# Design review: a minibinder against a stress-response A/B barrel protein

Target, a stress-response A/B barrel domain-containing protein from Spirosomataceae: MAFACSPKEESQEVETEATSEANPITEPAEINPFIHHVYFYLNNPESKEDRDKLVEGLNKLAEVETIQAHYIGFPASTDREVIVKDYQVSWMCFFKNLEEEEMYQKDPIHLKFIEDYGHLWSTVKVYDSIGE

Starting minibinder, 74 residues: NLFTAFKVKVINKKTGEEININVPIMKKYLEGAYSDEAILEVVKKAARKHLGISEDDDSYEFIILEYYDYDPYI

A model of the two together, with the target as the first chain:
């Protein structure tokens, strides 16, 4: 540790943290993001048609204005014991804070999503996390 | 909670095939349904839409098995 190029690493971390608060084109979460991550377990896990319908609905749900960024994913081709791969669709959203995630939950677009697509899944697993 | 979720058995009378489907309904769409028959009609319409079953196709039977308050946190 004493022989590492400490000054650059330490200064990069400080400068990045100090200057990134108002960067309009930076990462989806500028400072202390609220991350809302949903894993969908379909009623018909082998149905590509049902998976594609869910993705269609999620693309509409992505229009909620409090979402800073979103990602729709599927289980990757990774193979280690700790990797969870039994879900069908991953829905990851970045919000400014909990208040804006709560606004998303109540948004008419979100309510219509549940109405139109809520028959597709049997259960979900949800992981909410915050930065510091 | 803004939703009631219905578990619905759908029977194809021609084949005998049965499936169960979860049908979330906004509670506001149930406010005028004062009878079990009226509730069933609301739920059947949604289930038909989800399954692609035409409104004039009378070869299907719909049975509400259970319902519960639904608070989706998606």
């Amino acid at each position: 540790m004493a022989f590492a190029c400490s000054p650059k690493e330490e200064s990069q971390e400080v400068e990045t943290e100090a200057t990134s608060e108002a960067n309009p084109i930076t990462e989806p979460a500028e400072i202390n993001p609220f991350i809302h991550h949903v894993y969908f377990y379909l009623n018909n896990p082998e149905s590509k048609e049902d998976r594609d319908k869910l993705v269609e609905g999620l693309n509409k749900l992505a229009e909620v204005e409090t979402i800073q960024a979103h990602y729709i994913g599927f289980p990757a081709s990774t193979d280690r014991e700790v990797i969870v791969k039994d879900y069908q669709v991953s829905w990851m959203c970045f919000f400014k804070n909990l208040e804006e995630e709560e606004m998303y939950q109540k948004d008419p677009i979100h309510l219509k999503f549940i109405e139109d697509y809520g028959h597709l899944w049997s259960t979900v697993k949800v992981y909410d996390s915050i930065g510091e | 909670n803004l939703f009631t979720a219905f578990k619905v058995k759908v029977i194809n009378k021609k084949t005998g095939e049965e499936i169960n489907i979860n049908v979330p309904i906004m509670k506001k769409y149930l406010e005028g349904a004062y009878s079990d028959e009226a509730i069933l009609e609301v739920v059947k319409k949604a289930a038909r839409k989800h399954l692609g079953i035409s409104e004039d196709d009378d070869s299907y039977e719909f049975i509400i098995l259970e319902y519960y308050d639904y608070d989706p946190y998606i």

The site combined a helical stretch of the target, including Leu111, Ile114, Glu115, Asp116 and His119, with a neighbouring sheet. The binder met the helical stretch through Leu2, Phe3, its second strand, and Lys49 and His50 on its own helix. Its tail set Tyr73 between the target's Glu101 and Asp128, and Ile74 in a hydrophobic pocket lined by Phe40, Ile114, Trp121 and Val124.

The structures and binding effects described here, however plausible, were computed rather than measured.

## The helical stretch and its margins

I'd call leucine in place of the binder's Lys49, with phenylalanine in place of Tyr70, a heavy loser for predicted binding. Leu49 could not keep the lysine's salt bridge to the target's Asp116. In the tail, Tyr70 had grazed the target's Ile114 and Trp121, whereas Phe70 grazed only Ile114. Either substitution could have been responsible, and the starting design remained the running best.

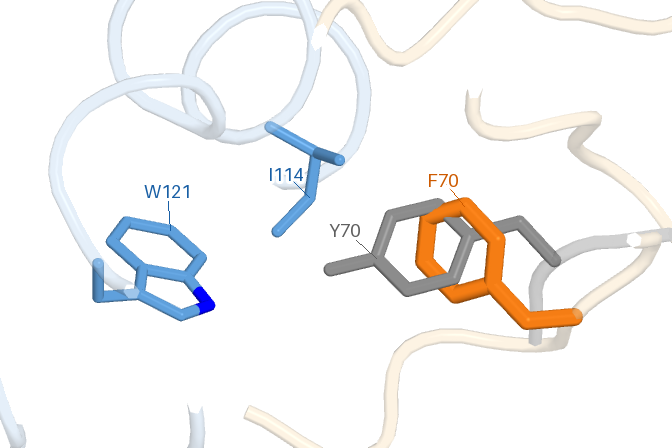
Phenylalanine in place of Tyr70 near the target's Ile114 and Trp121, with the old side chain gray, the new one orange and target residues blue. Here and below, any dashes link polar atoms that lie close in one sampled model; a bond that most other predictions lack is treated as absent in the text.

The model suggested that tryptophan in place of Phe3, with serine in place of Tyr73, left affinity far lower than before. Trp3 lost touch with the target's Leu111. Tyr73 had rested against the target's His36, Gln105 and Val126 and hydrogen-bonded to Glu101 and Asp128. Serine kept only faint contact, its hydroxyl presumably too close to the backbone to reach those carboxylates.

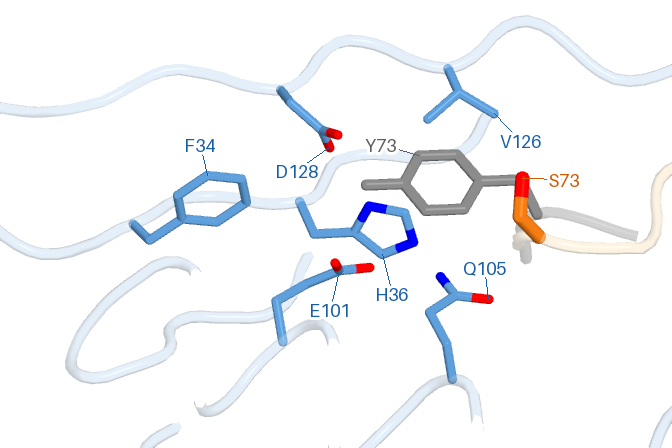
Serine in place of Tyr73, with the target's His36, Glu101, Gln105, Val126 and Asp128.

The mutant with tryptophan in place of Phe3 and methionine in place of Asn22 was predicted to be affinity-enhancing. Here Trp3 covered the target's Leu111, Ile114 and Glu115, as phenylalanine had, while Met22 only skimmed Gly118 and His119, as asparagine had. The contacts did not explain the gain. Both substitutions entered the running best, and the result cast suspicion on Ser73 in the preceding mutant.

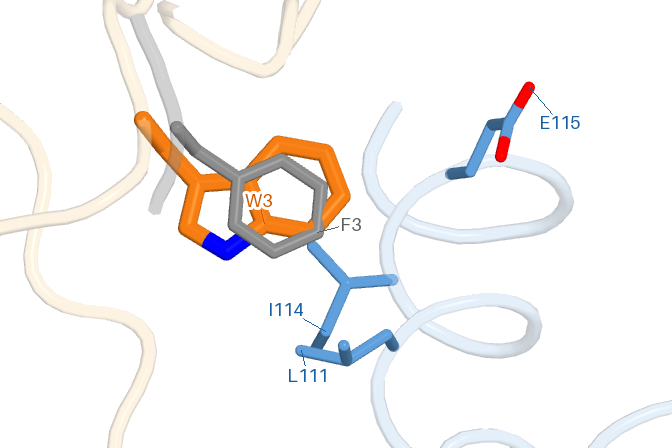
Tryptophan in place of Phe3, with the target's Leu111, Ile114 and Glu115.

Histidine in place of Tyr70 was, by prediction, a heavy loser for binding. The tyrosine's light contact with the target's Ile114 and Trp121 disappeared, and the binder's Ile21 came away from the target's His119. Such modest changes hardly explained the drop. Since the Phe70 mutant also fared badly, tyrosine may have helped to position the tail.

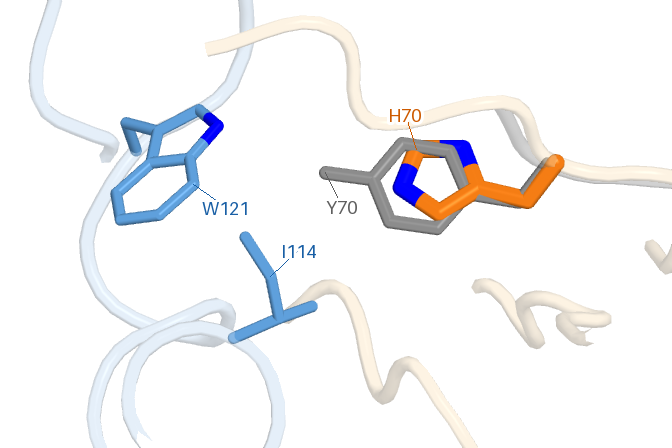
Histidine in place of Tyr70, near the target's Ile114 and Trp121.

## The pocket and the His119 edge

The model put affinity lower than before with methionine in place of Ile21 and phenylalanine in place of Ile74. Met21 preserved the contact with the target's His119. Phe74 reached the target's Val38, His110 and Phe113, but left Val124 and exchanged a backbone hydrogen bond to His36 for one to His110. The ring may have been too bulky to sit as isoleucine had, though its effect was not isolated.

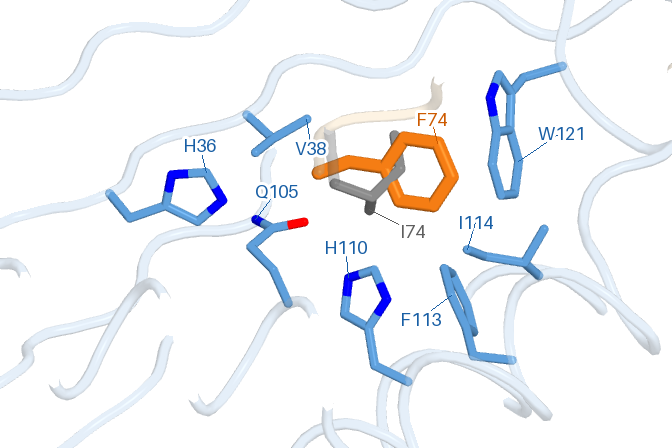
Phenylalanine in place of Ile74, among the target's His36, Val38, His110, Phe113 and Trp121.

The mutant with threonine in place of His50 and glycine in place of Pro72 was computed to be strongly affinity-lowering. His50 had leaned on the target's His119, and Pro72 on Ile114. The mutant could not be placed reliably, so its contacts were unknown. A shortened helix side chain and a more flexible tail were both possible causes.

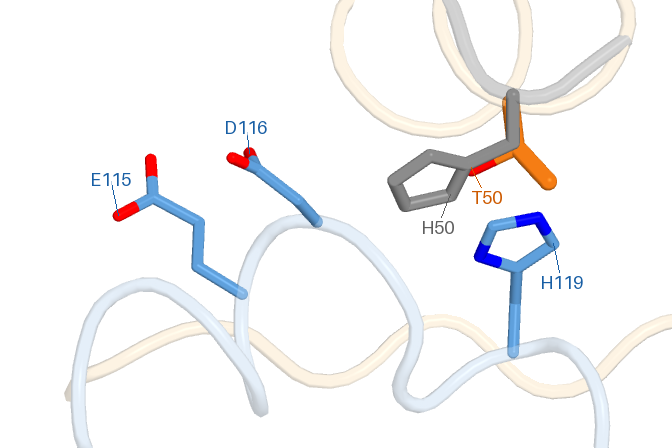
Threonine in place of His50, overlaid on the earlier pose beside the target's Glu115, Asp116 and His119.

I'd call valine in place of Ile74 a winner for predicted binding, and it joined the running best. Valine kept the backbone hydrogen bonds to the target's His36 and Tyr104 and the packing against Phe40, Trp121 and Val124, while trading Ile114 for Val38 and Phe113. Still branched and hydrophobic but one carbon smaller, it probably fitted the pocket more comfortably.

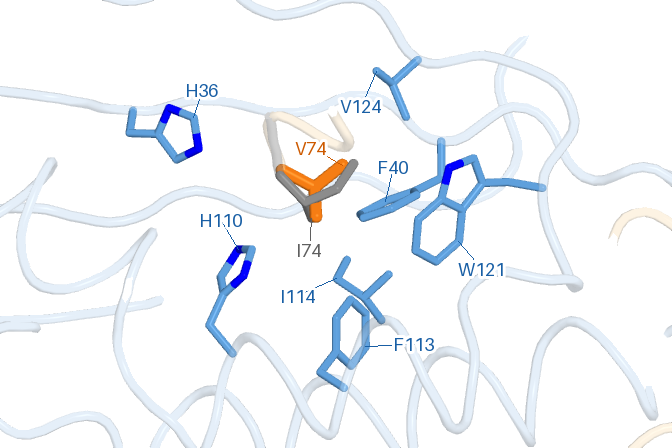
Valine in place of Ile74, among the target's His36, Phe40, Phe113, Trp121 and Val124.

## Glu115 and the sheet beneath the tail

The model suggested that leucine in place of Trp3, with arginine in place of Tyr29, raised affinity. Leu3 retained the target's Leu111, Ile114 and Glu115 as partners. In a binder loop, Arg29 formed a salt bridge with Glu115, which tyrosine had only brushed. The binder's Met26 also gained packing against the target's Leu111 and Lys112 and a backbone hydrogen bond to Glu115.

Both substitutions were carried forward, with neither isolated as the cause. The salt bridge from the binder's Lys49 to Asp116 vanished along the way, so it appeared dispensable.

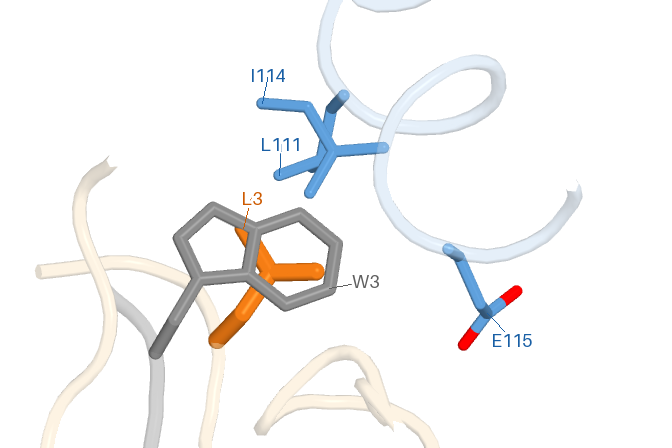
Leucine in place of Trp3, with the target's Leu111, Ile114 and Glu115.

The mutant with tyrosine in place of Pro24 and tryptophan in place of Tyr73 was predicted to be affinity-lowering. On the second strand, Tyr24 held the target's Ile114 and Gly118 but lost Glu115. Trp73 made only glancing contacts and no hydrogen bonds to the target's Glu101 or Asp128, suggesting that an aromatic ring alone could not stand in for tyrosine.

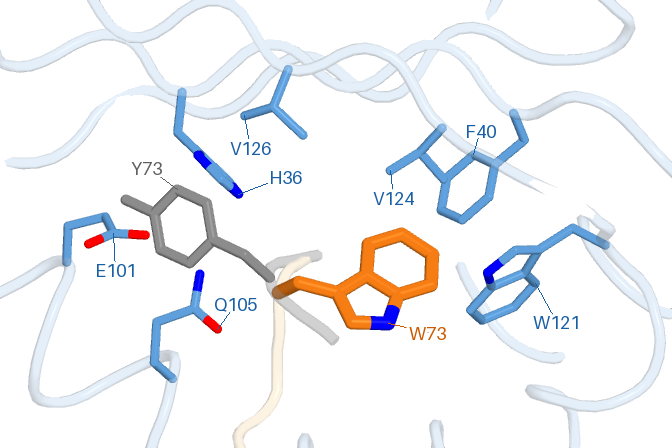
Tryptophan in place of Tyr73, near the target's His36, Glu101, Gln105 and Val126.

I'd call lysine in place of Arg29 neutral for predicted binding. Lysine reproduced both the packing and the salt bridge with the target's Glu115, so either long, positively charged side chain seemed to serve. The running best kept arginine.

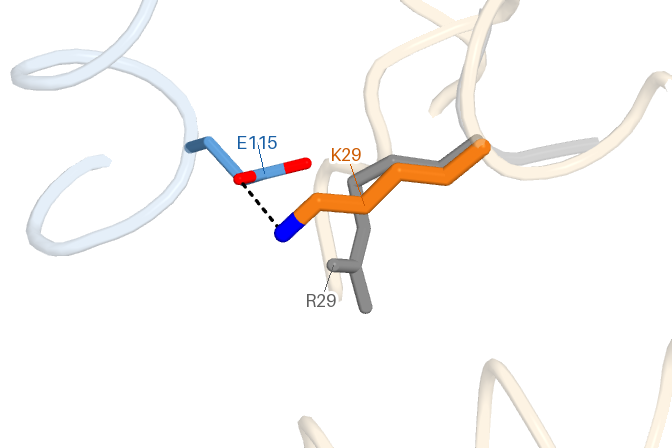
Lysine in place of Arg29, beside the target's Glu115.

Glutamine in place of Val74 left modelled affinity far lower than before. The residue lost all stable contact with the target, including its backbone hydrogen bonds, and the binder shifted. Neighbouring Tyr73 came away from the target's His36 and Glu101. A polar amide was probably costly to bury in this pocket, and its exit seemed to unseat the tail.

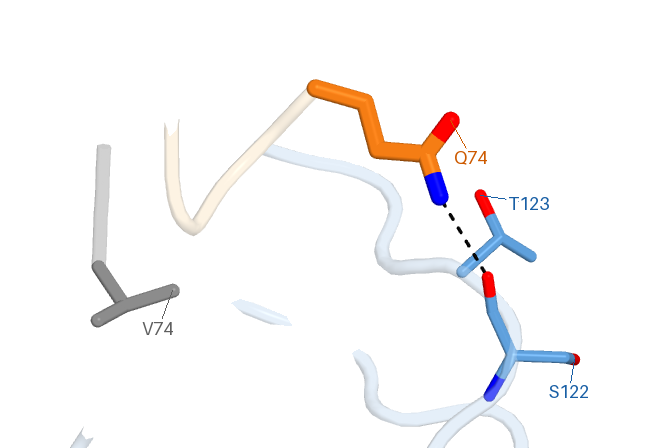
Glutamine in place of Val74, with the old binder overlaid on the new pose near the target's Ser122 and Thr123.

## The ends of the helical stretch and the tail's tip

The mutant with tyrosine in place of Leu3 and phenylalanine in place of His50 was computed to be sharply affinity-lowering. Tyr3 kept the target's Ile114 but lost Leu111 and Glu115. Phe50 stayed against the target's His119, without histidine's hydrogen bond or its contact with Asp116. The binder's Ile21 and Met26 also lost contacts. This mutant alone could not show which substitution did the damage.

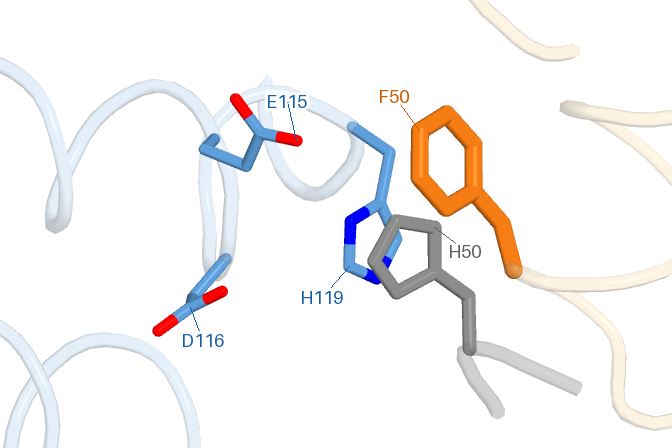
Phenylalanine in place of His50, beside the target's Glu115, Asp116 and His119.

I'd call threonine in place of Tyr73, with histidine in place of Val74, a major loser for expected binding. His74 stayed in the pocket and even hydrogen-bonded to the target's Trp121, but Thr73 made only weak contacts and lost the bonds to Glu101 and Asp128. The new bonding apparently could not offset removing the tyrosine, burying a polar ring, or both.

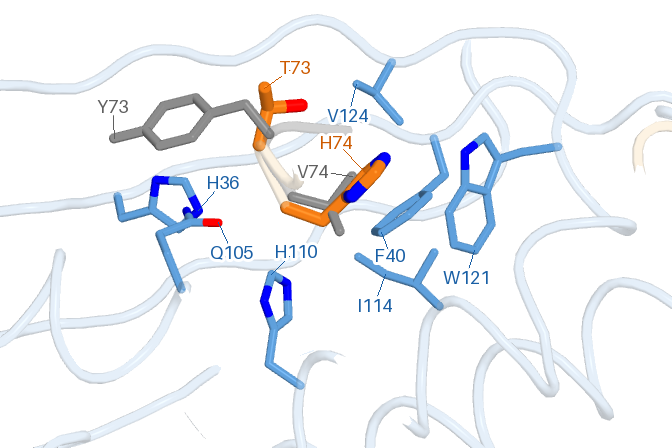
Histidine in place of Val74 and threonine in place of Tyr73, near the target's His36, Phe40, Gln105 and Trp121.

The model suggested that phenylalanine in place of His50, on its own, left affinity about where it was. The ring lay against the target's Asp116 and His119 as histidine had, so the lost hydrogen bond to His119 seemed to matter little. This implicated Tyr3, alone or in combination, in the earlier drop with Phe50. His50 stayed in the running best.

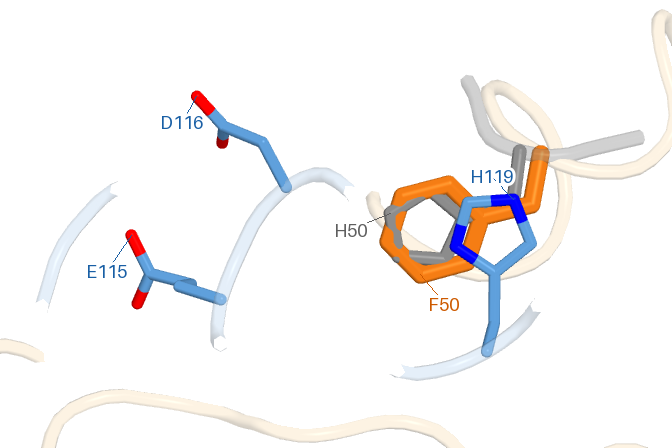
Phenylalanine in place of His50, with the target's Glu115, Asp116 and His119.

## The binder's strands and termini

The mutant with methionine in place of Ile25 and lysine in place of Met26 was predicted to be strongly affinity-lowering. Position 25 lost its faint contact with the target's Glu115. Lys26 gained a salt bridge to Glu115, but gave up methionine's backbone hydrogen bond there and its packing against Leu111 and Lys112. The charge pair may have been a poor exchange, although Met25 could also have disturbed the strand.

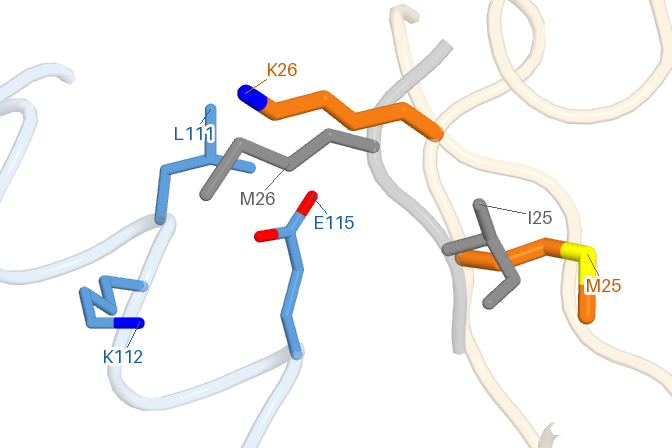
Lysine in place of Met26 and methionine in place of Ile25, with the target's Leu111, Lys112 and Glu115.

Asparagine in place of Met22, a return to the starting residue, was neutral for predicted binding. Both side chains merely skimmed the target's Gly118 and His119. This hinted that Trp3 had driven the earlier joint gain, though the surrounding design had since changed. Met22 was retained.

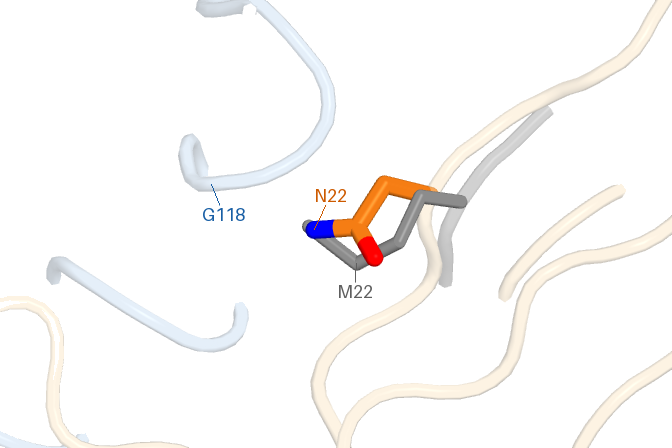
Asparagine in place of Met22, near the target's Gly118.

According to the model, aspartate in place of Leu3 left affinity far lower, and no trustworthy binding arrangement emerged. Leucine had covered the target's Leu111, Ile114 and Glu115. A short carboxylate would be expected to suit that hydrophobic surface poorly and to repel the glutamate.

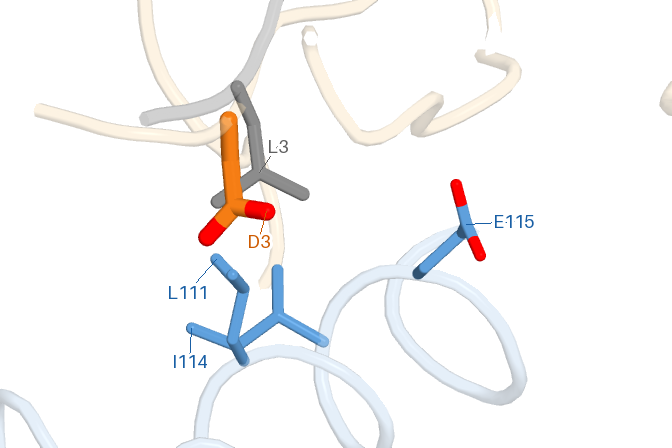
Aspartate in place of Leu3, overlaid on the earlier pose with the target's Leu111, Ile114 and Glu115.

The mutant with isoleucine in place of Leu2 and alanine in place of Tyr73 was computed to be severely affinity-lowering. Its placement was too uncertain to read contacts from. Leu2 had touched the target's Leu111, while Tyr73 had bridged Glu101 and Asp128. Alanine was the likelier cause, since every mutant lacking Tyr73 fared worse, although each carried a second substitution.

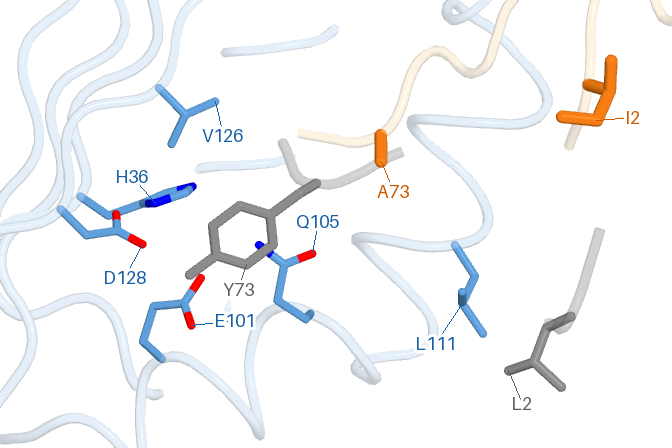
Alanine in place of Tyr73 and isoleucine in place of Leu2, with the target's His36, Glu101, Leu111 and Asp128.

## The whole interface

The overall best design carried leucine in place of Phe3, methionine in place of Asn22, arginine in place of Tyr29 and valine in place of Ile74. Its predicted binding was far better than the starting design's, and its interface was modelled with confidence.

Its sequence: NLLTAFKVKVINKKTGEEINIMVPIMKKRLEGAYSDEAILEVVKKAARKHLGISEDDDSYEFIILEYYDYDPYV

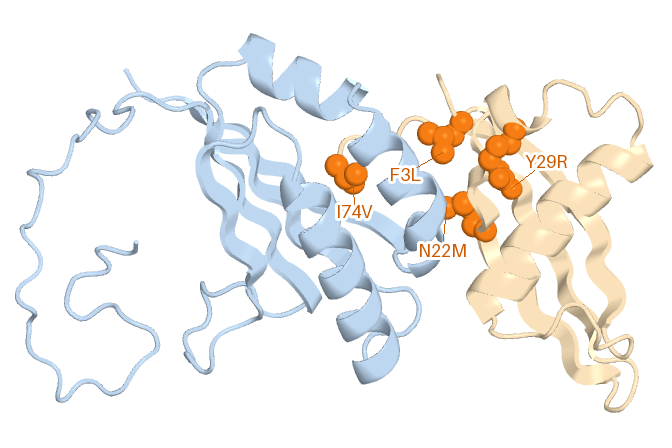
The whole final complex, with the target pale blue, the binder pale orange and side chains that differ from the start as orange spheres.

In the binder's tail, the predictions favored a small, branched hydrophobic residue at position 74, with valine ahead of isoleucine and the backbone bonded to the target's His36 and Tyr104. They also favored keeping Tyr73, which reached the target's Glu101 and Asp128, and Tyr70, despite its sparse contacts.

Along the target's helical stretch, they favored nonpolar side chains at binder positions 3 and 26, leucine and methionine in the best design, over the surface around Leu111. Arginine and lysine served about equally at position 29 opposite the target's Glu115, as did histidine and phenylalanine at position 50 against His119. Position 22 accepted methionine or asparagine.

The clearest things to avoid, each predicted to be very costly alone, were aspartate at binder position 3, histidine at 70 and glutamine at 74. Paired substitutions argued less directly against tyrosine at 3, lysine at 26, rings at 74 and any replacement of Tyr73. Overall, the predictions favored a well-seated tail and intact hydrophobic packing over new polar bonds gained at their expense.